Client: The target is small ribosomal subunit protein uS17 from Aquifex aeolicus: MTEQKQQKKWHEKRKHLVGVVVSDKMDKTVVVKVDRKVPHPIYGKHIIKSKKYHAHDEHNECRVGDIVMIRETRPLSKTKRWVVVKILQRARRPEEEIQKQQEGQEQ

The starting minibinder is: DLEDYHDYLVVIHVMFIKLSNKIIDETKDKKIKLKLASEFYSIIKKMGEIIMIVTEEVERLEAEENQ

Here is the predicted structure of the unmutated complex.
């Protein structure tokens, strides 16, 4: 990870969130749950807060179980103010495993 | 409360996804590997559905408290 990109994100403030896709039922829209650990000022116990975001997925690439990065954008609708910019990790799917086995990869 | 449990459920969903990926990656038998991918992903989808249901109930309860 480059120092230049870290410093730029610091100055750009609150433009990106990371979460898990929990619903992909809508066309070009996914529901993403983003967790934050909020340190309780009283102590030792972390409070986890999870918030629901509707994010635009132009090509319907995201599937339930994918870990994605979303970026704030101007409102695309009443509830959709975010866009998926990167899939960070995919949940393994049977379709992908079938394709790998057909390509002759030995596991 | 329900909101706390719902937040915990999201954590479990992420952990399950990561664990299932690791188990599949370490499985050598092609037939077992495919079966695990199918079964784990079915569970992952169901957990997402459950999270959505619980989220809706949490939101409903919050709306009642703010009236």
């Amino acid at each position: 990870m480059t120092e230049q990109k870290q410093q730029k994100k610091w100055h750009e403030k609150r433009k990106h969130l990371v979460g898990v896709v929990v619903s992909d039922k809508m066309d070009k829209t996914v529901v993403v749950k983003v967790d934050r650990k909020v340190p309780h000022p009283i102590y030792g116990k972390h409070i986890i807060k999870s918030k629901k975001y509707h994010a635009h997925d132009e090509h319907n690439e995201c599937r339930v179980g994918d870990i994605v990065m979303i970026r704030e954008t101007r409102p695309l609708s009443k509830t959709k103010r975010w866009v998926v910019v990167k899939i960070l990790q995919r949940a393994r799917r049977p379709e992908e495993e079938i394709q790998k086995q057909q390509e002759g990869q030995e596991q | 409360d329900l909101e706390d449990y719902h937040d915990y459920l999201v954590v479990i969903h992420v952990m399950f996804i990561k664990l299932s990926n690791k188990i599949i990656d370490e499985t050598k038998d092609k037939k077992i590997k495919l079966k695990l991918a199918s079964e784990f992903y079915s569970i992952i989808k169901k957990m997402g559905e459950i999270i959505m249901i619980v989220t809706e109930e949490v939101e409903r309860l919050e709306a009642e408290e703010n009236q």

Consultant: Every structure and outcome here comes from computation, with no measured affinities behind it.

Client: Binder V10 rests against target K33 and S50, L34 against P94, E97 and I98, and A37 grazes target residues 92–94 and E97. Does V10I+L34K+A37E improve recognition?

Consultant: No, predicted recognition is far worse, with no reliable binding arrangement. Charges beside the nonpolar P94 and I98 may be responsible, but the edits cannot be separated.

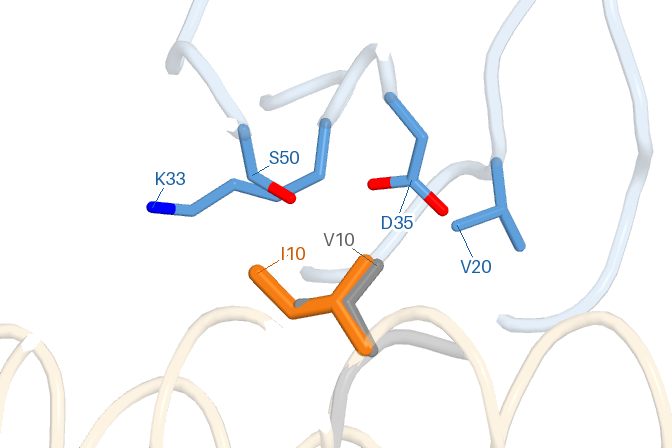
V10I near target K33 and S50, with the old side chain gray, the new one orange and target residues blue. Only one of the repeated predictions is pictured each time, with dashes for its possible hydrogen bonds; only those that persist from model to model count as bonds in the text.

Client: Binder K30 touches target Q101, K45 skims V64, and Y41 lies against V64, A91, R93 and P94, hydrogen-bonding to V64's backbone. Is my colleague right that K30R+Y41W+K45E binds more poorly than the current lead?

Consultant: Yes, much more poorly in the prediction. The new residues keep the same neighbors, but W41 lacks tyrosine's hydroxyl and loses the hydrogen bond, a plausible cause.

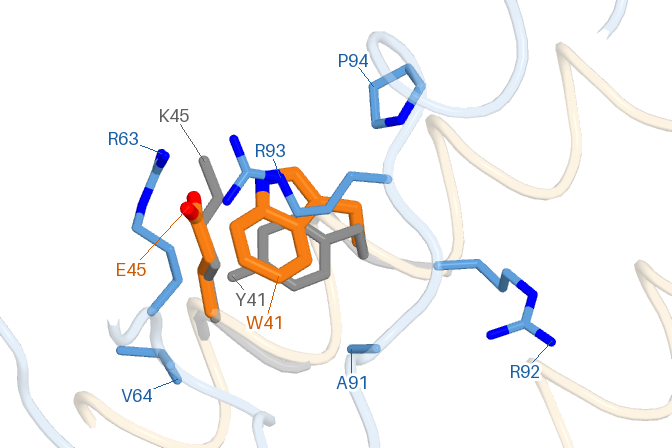
Y41W and K45E near target V64, A91, R93 and P94.

Client: Binder V11 touches target I48, and V14 meets V20 and I67. Could V11G+V14L give a tighter hold?

Consultant: No, the modelled hold stays similar. Leucine covers the same hydrophobic pair, while glycine leaves I48, suggesting that contact is dispensable.

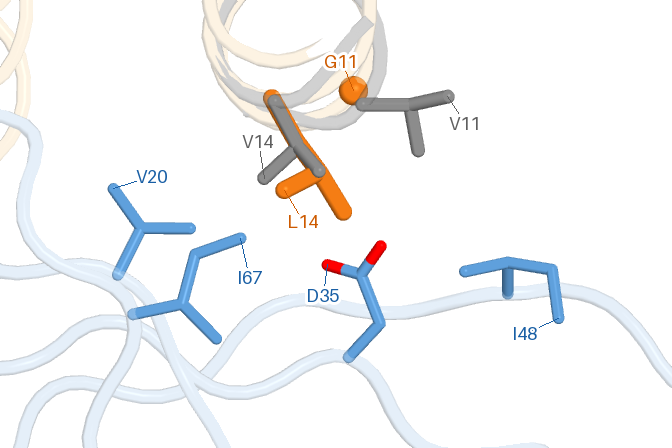
V14L and V11G near target V20, I48 and I67.

Client: Binder D7 touches target I48 and K49 and hydrogen-bonds to S50's backbone; H13 brushes V20, V21, V22 and V64. If D7R+H13E were the only difference, would binding remain the same?

Consultant: Yes, about the same, as computed. R7 gains a salt bridge to target D35, but the backbone bond and some nearby contacts disappear, perhaps cancelling the gain.

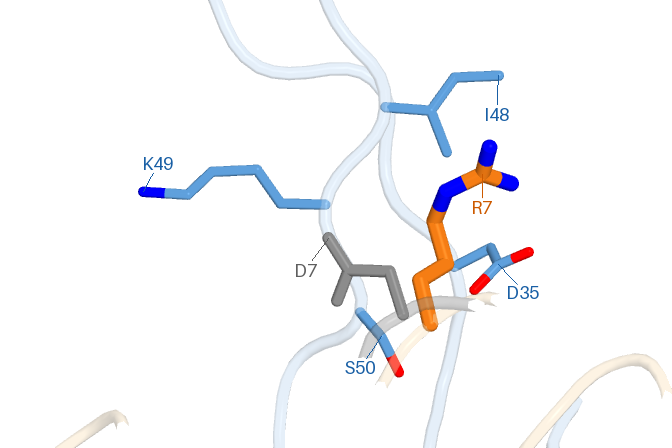
D7R near target D35, I48, K49 and S50.

Client: Binder H6 hydrogen-bonds to target K33 and touches S50, while H13 has those faint valine contacts. Is the binder improved by H6F+H13S?

Consultant: It appears not; predicted binding worsens. F6 still touches target K33 without hydrogen-bonding, and S13 loses contact. A nonpolar ring may suit that lysine's surroundings poorly, though either edit could be responsible.

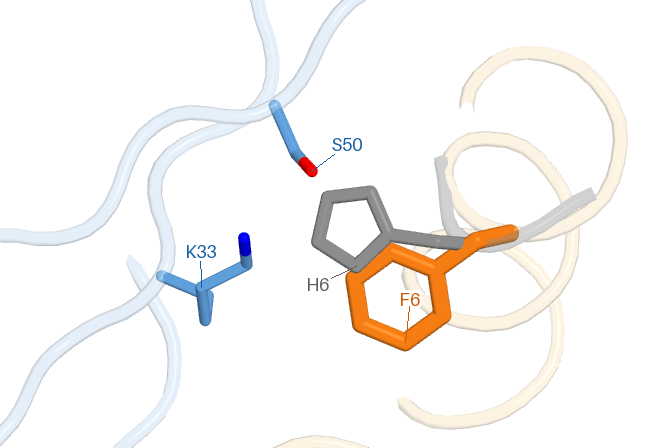
H6F near target K33 and S50.

Client: I only have budget for variants that improve binding. Binder I17 touches target G65 and A91, S38 touches P94, and A37 sits lightly beside it. Does I17V+A37V+S38K qualify?

Consultant: It doesn't; predicted binding is flat. V17 and K38 keep their partners. V37 fits more closely against target R92, R93, P94 and E97, but binder L34 loses P94, so contact may simply be redistributed.

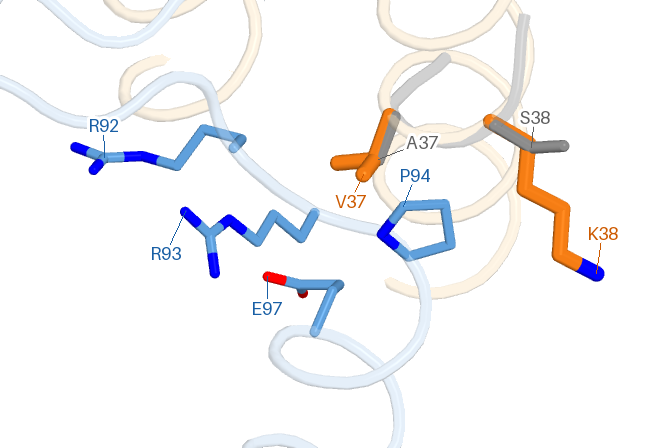
A37V and S38K near target R92, R93, P94 and E97.

Client: The binder's K33 lies against target E97, and I51 against target V22 and K33. Does K33Q+I51M confer better recognition?

Consultant: No, computed recognition is essentially unaffected. Methionine keeps isoleucine's partners, while Q33 only grazes target E97 and Q101. The original lysine contact seems to contribute little.

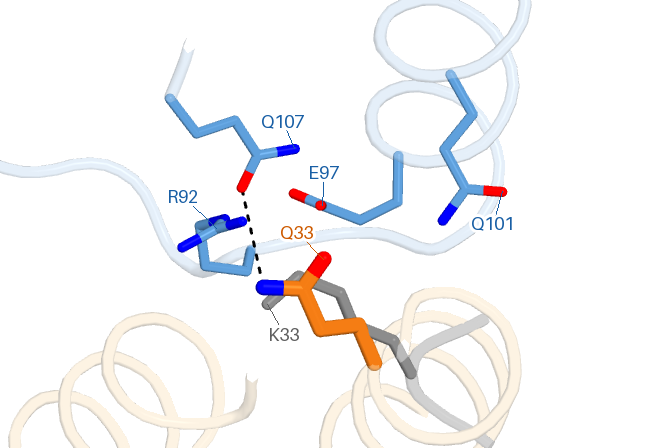
Binder K33Q near target E97 and Q101.

Client: Binder Y41 bonds to target V64's backbone, and K45 just reaches V64. My colleague expects Y41F+K45Y to bind more poorly than the current lead. Your opinion?

Consultant: The prediction agrees with your colleague. F41 loses both the hydrogen bond and the contact with V64. Y45 touches V64 and hydrogen-bonds to target D24, apparently without compensating. The missing hydroxyl at binder position 41 is again a suspect.

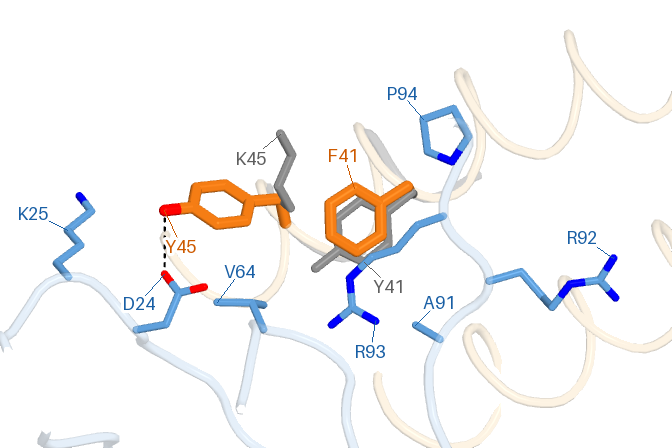
Y41F and K45Y near target D24, V64, A91 and P94.

Client: Binder V11 touches target I48, D25 forms a salt bridge with R92, and M52 nestles against V22, S23 and V31. Could V11I+D25F+M52F tighten the hold?

Consultant: No, a far looser hold is expected, and the binder finds no dependable placement. Phenylalanine cannot make the salt bridge, and a rigid ring might not fit where flexible methionine does.

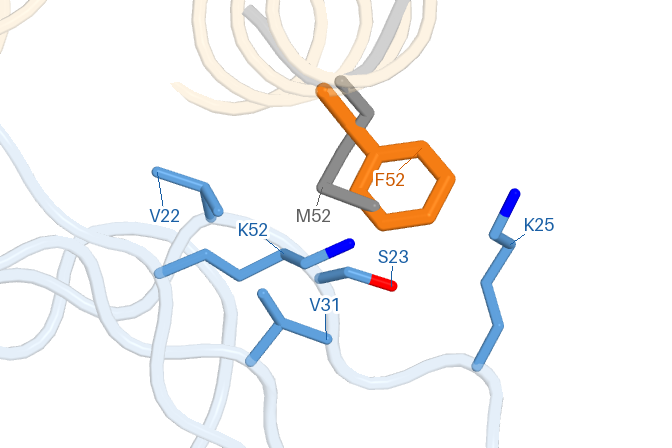
M52F near target V22, S23 and V31.

Client: Binder K28, in the loop, has no lasting target contact, while E59 pairs with target K52. With only K28Y+E59Q changed, would binding stay the same?

Consultant: No, it is predicted to fall sharply. Y28 stays clear of the target, and neutral Q59 hardly reaches K52. The lost salt bridge is the likeliest explanation, though the loop edit could matter indirectly.

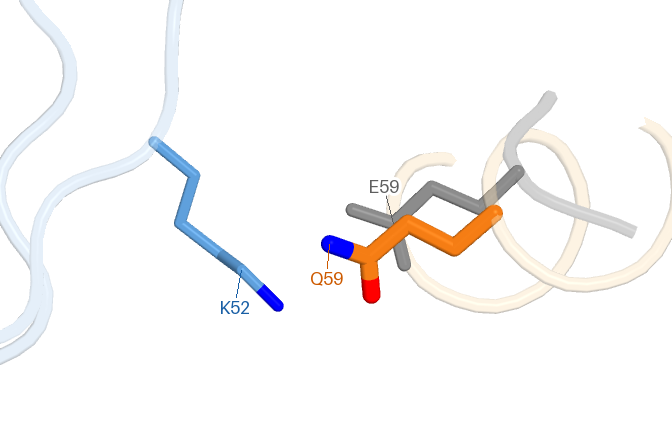
E59Q near target K52.

Client: Binder M15 and E65 make no stable target contacts, and binder K33 leans on target E97. Does M15K+K33R+E65A improve the design?

Consultant: It appears so; predicted binding strengthens, making this the current lead. R33 forms a salt bridge with E97, despite the like charge of target K100 nearby. Arginine's reach plausibly helps, though K15 and A65, both still out of contact, may contribute.

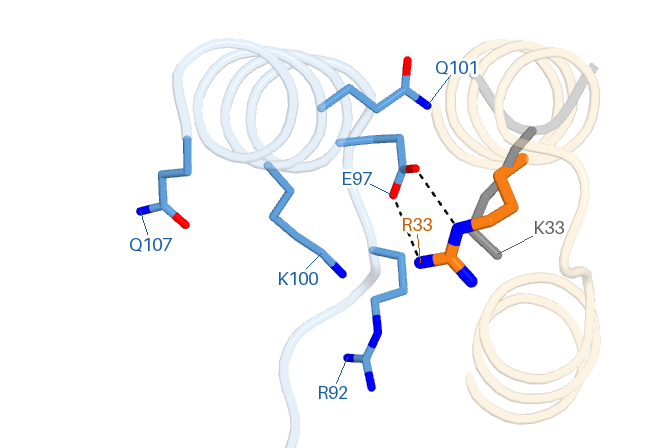
Binder K33R near target E97 and K100.

Client: In the current lead, Y8 touches target I48, and V10 touches target K33 and D35. Does Y8F+V10Y earn a place in my budget for improvements?

Consultant: It doesn't; modelled binding goes down. F8 leaves I48. Y10 adds target V20 and V34 and bonds to target K33's backbone, but binder I51 loses V22 and M52 loses S23. The larger ring may nudge the second helix aside.

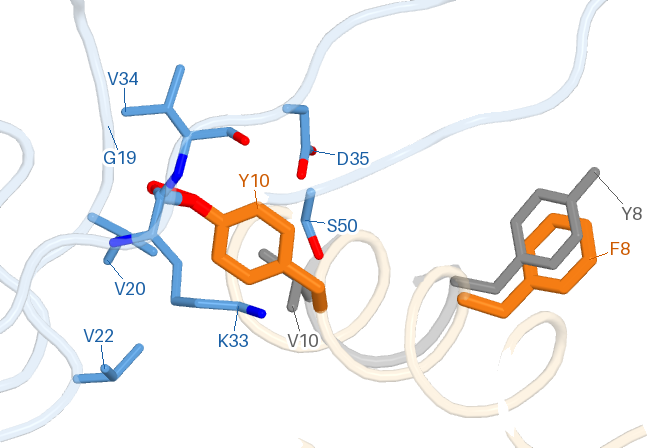
V10Y and Y8F near target V20, K33, V34 and D35.

Client: Binder D4 grazes target K49, R33 pairs with E97, and L34 covers P94, E97 and I98. Does D4S+R33P+L34G improve recognition?

Consultant: No, predicted recognition worsens greatly. All three positions lose contact, and binder K30 releases target Q101. Proline and glycine both tend to destabilize helices, so the start of the second helix probably suffers too.

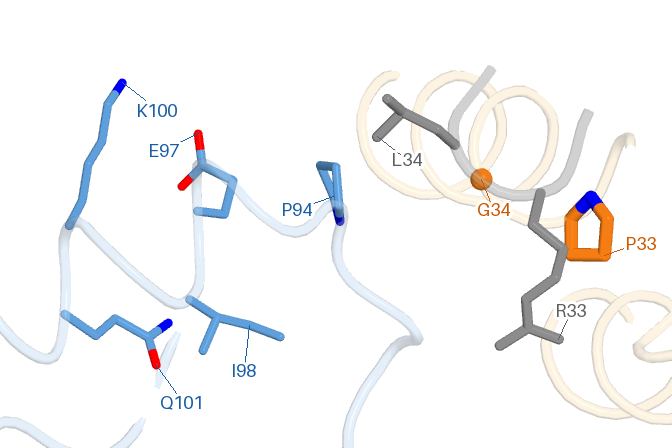
L34G and R33P near target P94, E97 and I98.

Client: Binder D4 lies near target K49, D25 pairs with R92, and Y41 bonds to V64. Would D4H+D25N+Y41W bind more poorly than the current lead, as my colleague thinks?

Consultant: Yes, far more poorly by computation. H4 loses contact, N25 keeps only a hydrogen bond to R92, and W41 gains target R63 but loses A91 and the V64 bond. Both weakened polar links could contribute.

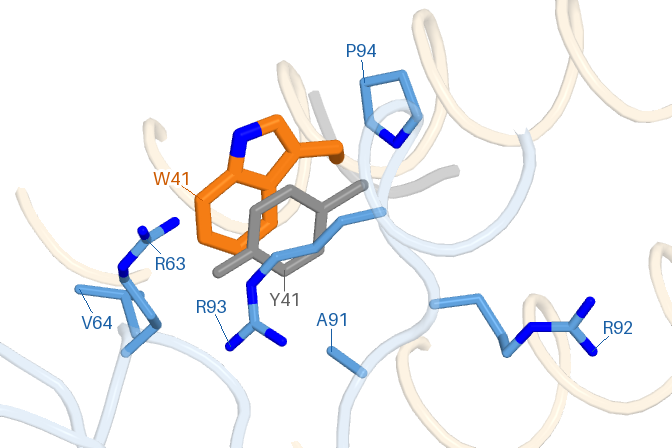
Y41W near target R63, V64, A91, R93 and P94.

Client: Binder Y5 has no persistent target contact, and H6 hydrogen-bonds to target K33. Could Y5E+H6N give a tighter hold?

Consultant: Yes, the predicted hold is tighter, and this becomes the current lead. E5 makes no steady contact and N6 only brushes target K33, so that hydrogen bond seems expendable. Binder D4 now forms a salt bridge with target K49. That and extra negative charge near a lysine-rich surface may explain the gain.

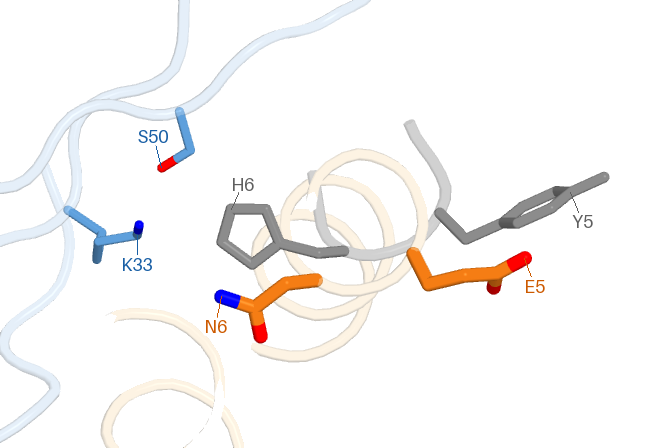
H6N and Y5E near target K33 and S50.

Client: Binder K18 skims target Q89, and I44 sits against V64. If K18N+I44R were the only change, would binding hold steady?

Consultant: No, a large drop is predicted. N18 hydrogen-bonds to Q89, and R44 to the backbones of target V64 and R92. However, binder Y41 loses V64, hydrogen bond included, and A91. Arginine seems to displace the tyrosine.

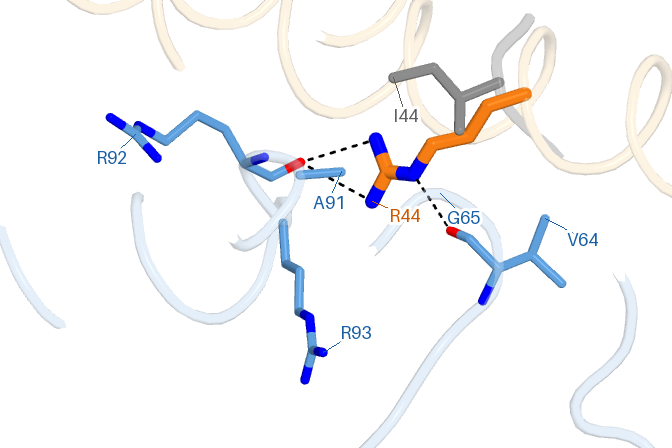
I44R near target V64, A91 and R92.

Client: Which design comes out best?

Consultant: The one carrying M15K+K33R+E65A and Y5E+H6N. It is predicted to bind far better than the start, with a confidently modelled interface.

Its sequence is: DLEDENDYLVVIHVKFIKLSNKIIDETKDKKIRLKLASEFYSIIKKMGEIIMIVTEEVERLEAEANQ

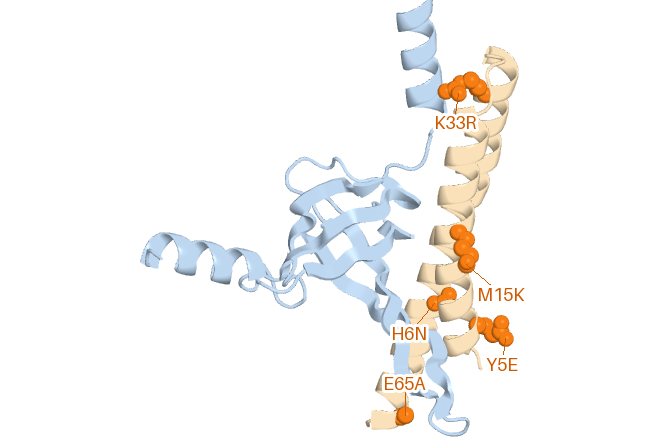
The whole final complex, with the target pale blue, the binder pale orange and side chains that differ from the start as orange spheres.

Client: What does this target want from a binder?

Consultant: The predictions favor a hydrophobic center ringed by complementary charges, although grouped edits leave individual credit uncertain. Tyrosine at binder position 41 stands out: every variant that loses its bond to target V64's backbone fares worse. Nonpolar binder residues supply the close fit, with V14 on target V20 and I67, L34 on P94 and I98, I44 on V64, and I51 and M52 around V22. Positions 14, 17 and 51 appear to tolerate similar hydrophobic replacements.

Around the edge, the predictions favor acidic binder residues at 4, 25 and 59, facing target K49, R92 and K52, and arginine at binder 33, facing E97. They disfavor variants that neutralize those acids, enlarge binder V10, crowd Y41 or put proline and glycine into the second helix. New contacts tend not to pay when they displace existing ones.